Design review of a minibinder against a bacterial anti-sigma factor antagonist

Target sequence: MTVDIAARGPATVAALSGEVDLECSPAVRRALLDALRDGRPVIVDLSLVSYIDSSGIASLVEAYQAARKQGTALMLAAVSPAALRVMQLARLDRVFNIRPTVDDALAVLAQ

Starting binder, 89 residues: QKLEKLVKQAKIMIQLIRDAKKNEYNFDKEFMQYLFGEFEEDAEEFIEEEEEEEENGDDEELLKEFKKLFKEFKKAIKEYWIAKKKRKQ

A model of the two together, with the target as the first chain:
């Protein structure tokens, strides 16, 4: 599991790769909280995430809360159908701002 | 189909809460109420409706499992708050 952080226009894109599970979710949490520190919105790119469970989702929840508290946004992009089903069971599909692609998420921020 | 979905939701929510407790994730009170409070209300309403119908369902064993999971869910919420309170002290 890896996290790649890159500035893209008004946002920071955090691209996750691999499996986001109990072992890896604290590292994801730390990377996302760090990415939020410069005050820009964060887009979490999930296109290369092969697996995510409840602990991975919990790390995204805390990052979402952190973004809201500082007055910026956290968006999810390219959520797989399997990951979306888990989020829907946890009733988080309406909490997260989910877009089909990173470009779609960037377009939302340009409005 | 509603009962099967509620059973799956309870299992996921219990695991979410327990993982958040284990990793010491900080869910604030407003978010916890929004996310888990809505599920709790739906579960209570569903159980009340099933009791009014006098167990006409074919899934009596599944309903028994759901009621057990709902008790586990409420316990997990309590344990999360107890643990979070201790971390602040």

The site on the anti-sigma factor antagonist is mostly helical. The binder's first helix runs from target Leu89, Ala90 and Arg91 past Ser54, Ser55 and Ala58 to Leu22 and Ser25. The following loop lies against target Val61, Glu62 and Gln65, and the second helix meets target Arg91, Leu92 and Val95. All structures and outcomes here come from computation, not experiment.

Variant 1. With histidine in place of Gln15 and glutamate in place of Asp19, both in the first helix, the design scores far below the start. His15 still rests against target Ser54. The longer Glu19 hydrogen-bonds to target Ser55 but loses aspartate's bonds to Ser54 and the Ser55 backbone. Either edit could be responsible.

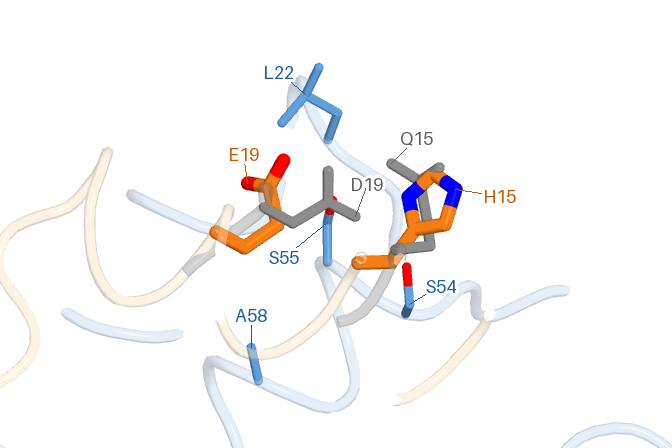
Glutamate in place of Asp19 and histidine in place of Gln15 near target Ser54 and Ser55, with old side chains gray, new ones orange and target residues blue. Each close-up shows one of several predicted models, with close polar atoms joined by dashes; the text follows the consensus of the predictions, so the two can differ.

Variant 2. Proline in place of Asp19 scores about level with the start, which remains the running best. The ring gives up the hydrogen bonds and lies against target Leu22 and Ser55, while binder Gln15 gains a bond to target Ser54. Aspartate's bonds therefore appear replaceable.

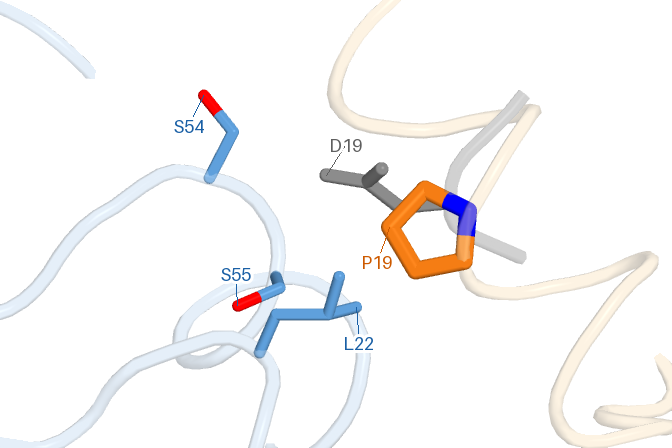
Proline in place of Asp19, with target Leu22, Ser54 and Ser55.

Variant 3. Valine in place of Gln9, in the first helix, scores below the running best. It still touches target Leu89 but cannot make glutamine's hydrogen bond to Arg91. Binder Met13 and Leu35 also lose that arginine, so poorer contact with it may explain the drop.

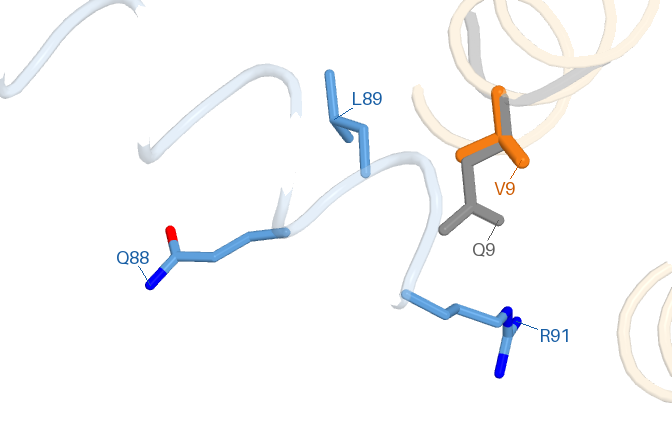
Valine in place of Gln9, with target Leu89 and Arg91.

Variant 4. Arginine in place of Gln9, with leucine in place of Phe27 in the loop, scores below the running best. Arg9 brings a positive charge close to target Arg91. Leu27 only grazes the target, where phenylalanine lay against Ala58 and Val61. Repulsion and lost packing are both plausible causes.

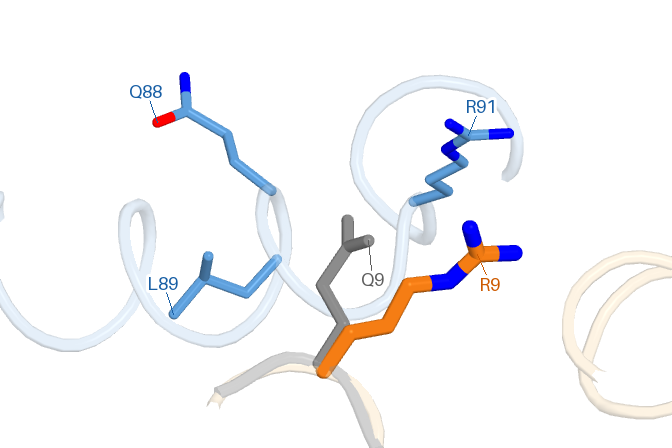
Arginine in place of Gln9, with target Leu89 and Arg91.

Variant 5. A design with alanine in place of Met13 and tyrosine in place of Gln15 scores far below the running best. Alanine loses methionine's contacts with target Ala90 and Arg91. Tyr15 spreads over target Ser54 and Ser55, perhaps crowding binder Asp19, whose bonds to them disappear. The two effects cannot be separated.

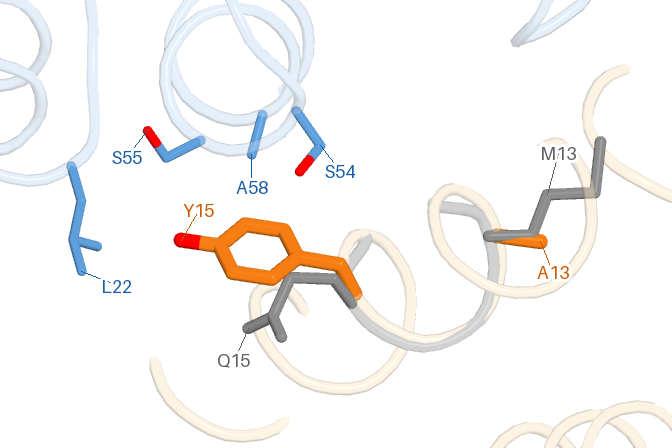
Tyrosine in place of Gln15 and alanine in place of Met13, with target Ser54 and Ser55 and the old binder laid onto the new pose.

Variant 6. Tryptophan in place of Asp19 scores below the running best. The indole reaches target Leu22, Pro26 and Ser55 without aspartate's hydrogen bonds, and binder Gln15 leaves target Ser54. Since proline sheds the same bonds harmlessly, bulk is the likelier problem.

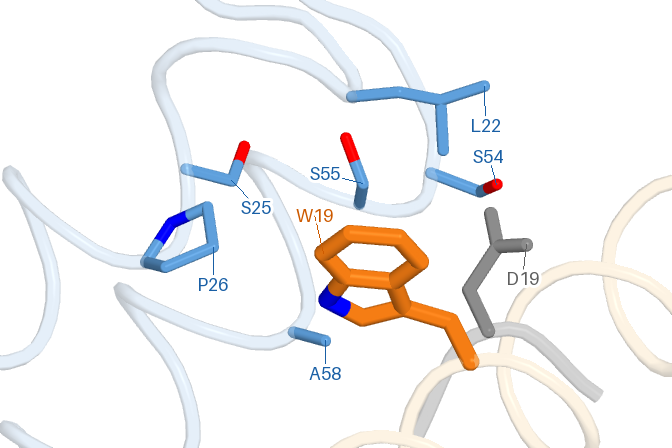
Tryptophan in place of Asp19, with target Leu22, Pro26 and Ser55.

Variant 7. Together, leucine in place of Phe27 and leucine in place of Tyr34 score below the running best. Leu27 shifts from target Ala58 and Val61 to Glu62, and Leu34, in the second helix, makes fuller contact with target Val95. Binder Asn23 and Tyr25 lose their hydrogen bonds to target Ser25, but the contacts single out no cause.

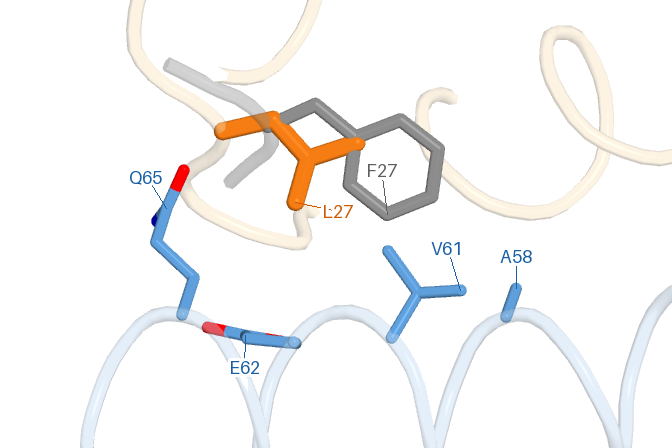
Leucine in place of Phe27, with target Ala58, Val61 and Glu62.

Variant 8. Valine in place of Phe27 scores above the running best and is carried forward. It too trades target Ala58 and Val61 for Glu62, but the bonds to target Ser25 survive and binder Asn23 gains contact with target Pro26. A small branched side chain may let the loop settle better.

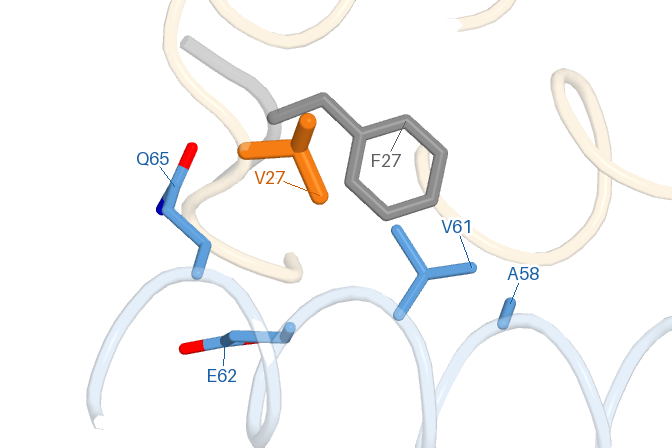
Valine in place of Phe27, with target Ala58, Val61 and Glu62.

Variant 9. With tryptophan in place of Leu35 and aspartate in place of Glu79, the design scores about even with the running best, and neither edit is kept. Trp35, in the second helix, retains target Leu92, exchanges Val95 for Val61 and hydrogen-bonds to the Ala90 backbone. Bonds lost at target Ser25 may offset this. Position 79, in the third helix, makes no lasting target contact.

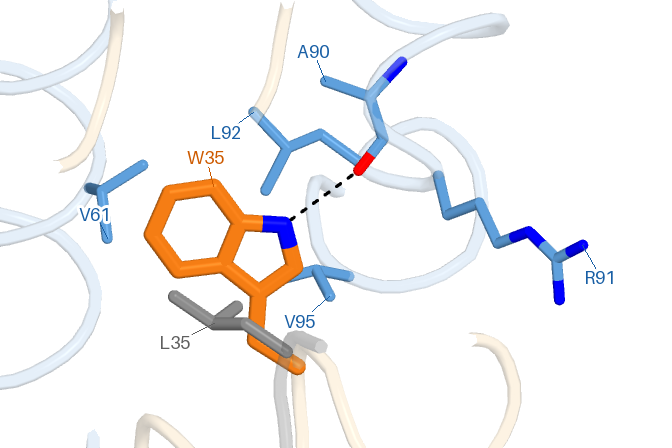
Tryptophan in place of Leu35, with target Val61, Ala90 and Leu92.

Variant 10. Leucine in place of Phe39, in the second helix, scores below the running best. Phenylalanine lies against target Arg91, which leucine scarcely reaches. A flat aromatic face probably suits the arginine better.

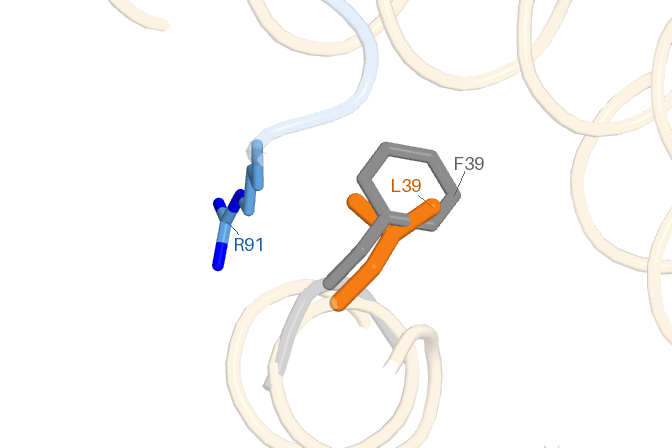
Leucine in place of Phe39, with target Arg91.

Variant 11. The pairing of leucine in place of Gln15 and lysine in place of Val27 scores far below the running best. The old residues touch target Ser54 and Glu62 respectively. The edited binder cannot be placed reliably, so no new contacts explain the drop.

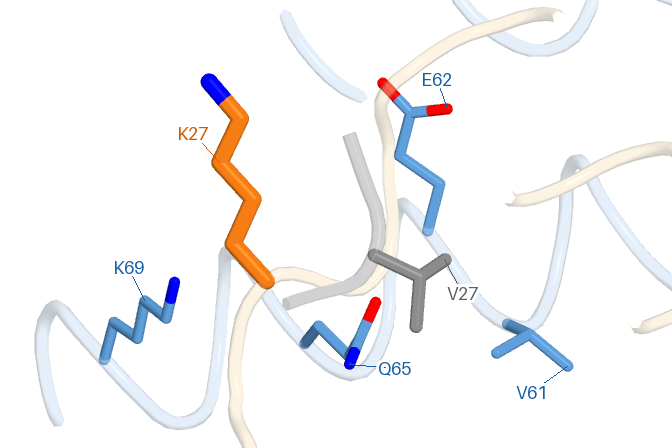
Lysine in place of Val27, with target Glu62, Gln65 and Lys69.

Variant 12. Histidine in place of Asp19 scores below the running best. It stays against target Leu22 and Ser55, but hydrogen-bonds to Ser25 instead of Ser54 and the Ser55 backbone. Binder Gln15, Lys22 and Asn23 all lose contacts, again suggesting that a large ring disturbs its neighbours.

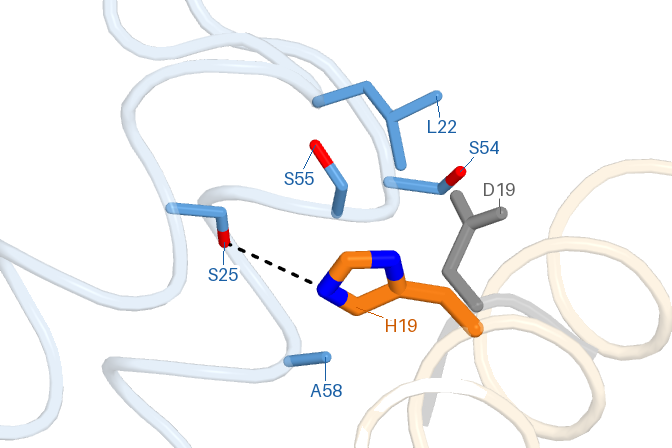
Histidine in place of Asp19, with target Ser25, Ser54 and Ser55.

Variant 13. With arginine in place of Gln9 and methionine in place of Phe36, the design scores far below the running best. Arg9 replaces a hydrogen bond to target Arg91 with a like charge, and binder Met13 and Phe39 lose that arginine. Met36, in the second helix, gives up a marginal contact with target Ala90. Repulsion probably contributes, though it is not isolated.

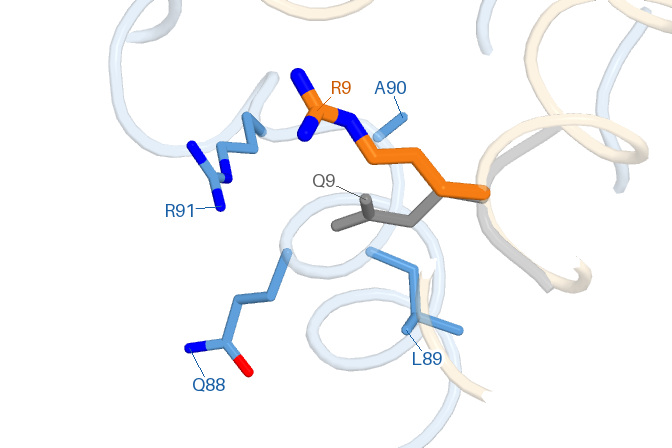
Arginine in place of Gln9, with target Leu89, Ala90 and Arg91.

Variant 14. Glutamate in place of Gln9, combined with arginine in place of Leu16, scores far below the running best. No dependable arrangement of the complex emerges. Leu16, in the first helix, sits on nonpolar target Ile57 and Ala58, where a long charged side chain would plausibly fit poorly.

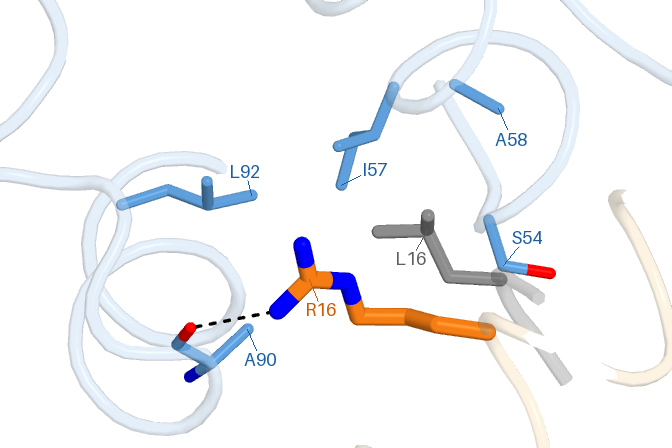
Arginine in place of Leu16, with target Ser54, Ile57 and Ala58.

Variant 15. Glutamate in place of Gln9 and glycine in place of Ala20 score about level with the running best and are not kept. Glu9 forms a salt bridge with target Arg91, Gly20 loses a faint contact with target Ala58, and bonds to target Ser25 disappear. Glutamate's apparent tolerance points to Arg16 as the previous variant's main liability.

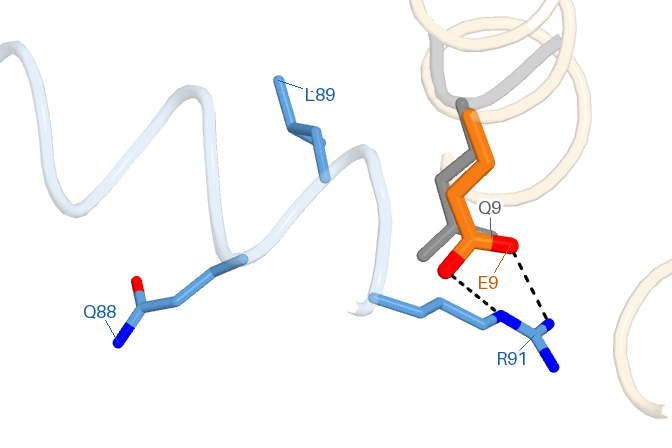
Glutamate in place of Gln9, with target Leu89 and Arg91.

Variant 16. With isoleucine in place of Leu16 and tryptophan in place of Leu35, the design scores above the running best, and both edits are carried forward. Ile16 keeps target Ile57 and Ala58 and adds Ser54. Trp35 again lies on target Val61 and Leu92 and bonds to the Ala90 backbone, now with the Ser25 bonds intact. Tryptophan brings no gain in variant 9, so the benefit may come from isoleucine or from the combination.

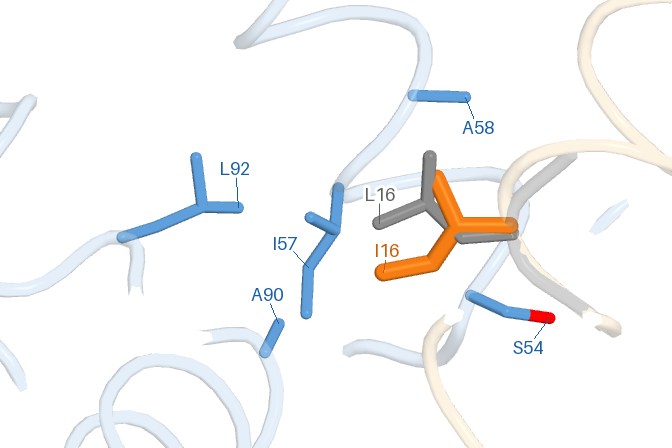
Isoleucine in place of Leu16, with target Ser54, Ile57 and Ala58.

Variant 17. Tryptophan in place of Gln9 scores on a par with the running best and is not kept. It loses target Leu89 and the hydrogen bond to Arg91, but lies against Ala90 and Arg91, which may compensate.

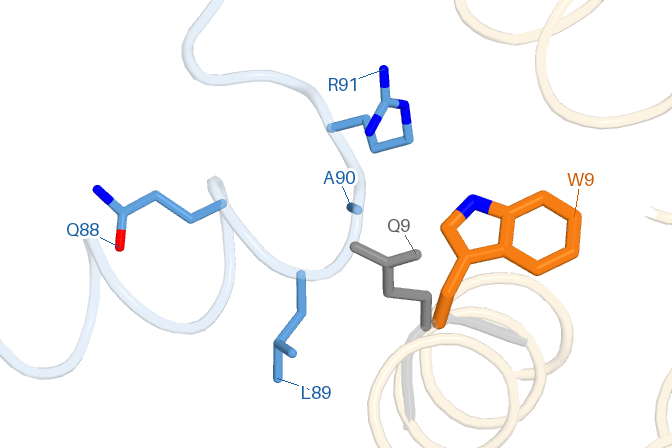
Tryptophan in place of Gln9, with target Leu89, Ala90 and Arg91.

Variant 18. Phenylalanine in place of Lys22, late in the first helix, scores about the same as the running best, so lysine stays. Lysine rests against target Leu22 and the ring only brushes it, suggesting that this contact matters little.

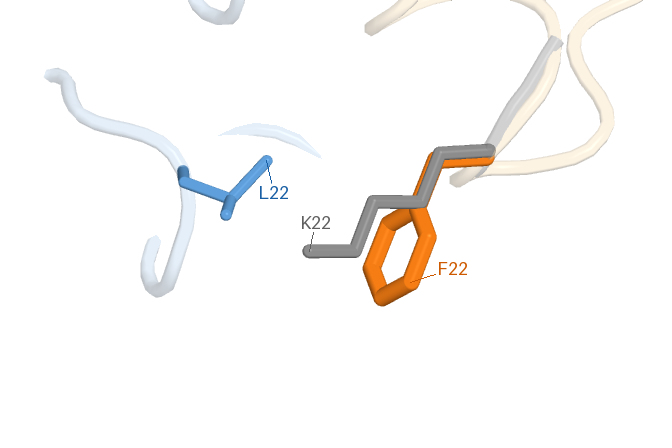
Phenylalanine in place of Lys22, with target Leu22.

The best design overall is variant 16, which scores far above the start and has a confidently predicted interface. It carries isoleucine in place of Leu16, valine in place of Phe27 and tryptophan in place of Leu35.

Final binder: QKLEKLVKQAKIMIQIIRDAKKNEYNVDKEFMQYWFGEFEEDAEEFIEEEEEEEENGDDEELLKEFKKLFKEFKKAIKEYWIAKKKRKQ

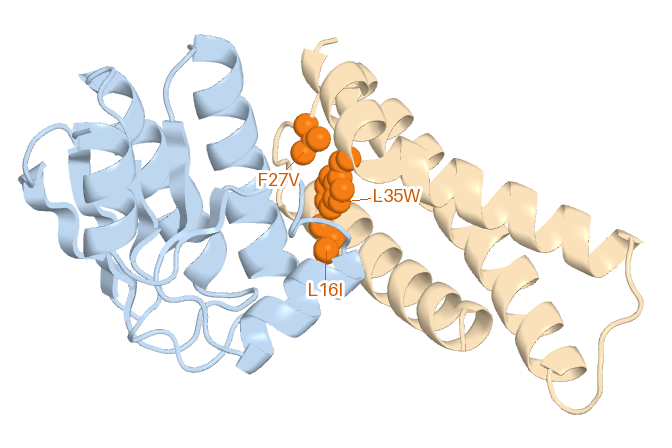
The final complex, with the target pale blue, the binder pale orange and the side chains that differ from the start as orange spheres.

The predictions favor a binder with a nonpolar centre: Ile16 on target Ile57 and Ala58, paired with Trp35 on target Val61 and Leu92 and bonded to the Ala90 backbone. In the loop, they prefer compact valine to phenylalanine at position 27. Around target Arg91, they favor an aromatic ring at binder position 39 and a side chain at position 9 that reaches the arginine without a positive charge, such as glutamine, glutamate or tryptophan. Binder Met13 and a salt bridge from Asp42 complete that cluster. Facing target Ser54 and Ser55, binder position 19 does best when small, as aspartate or proline.

The predictions disfavor large rings at binder position 19, valine at 9 and leucine at 39. Arginine at 9 or 16, alanine at 13, leucine or lysine at 27 and replacements of Gln15 also appear only in lower-scoring designs, though always alongside another edit, so those cautions are less certain.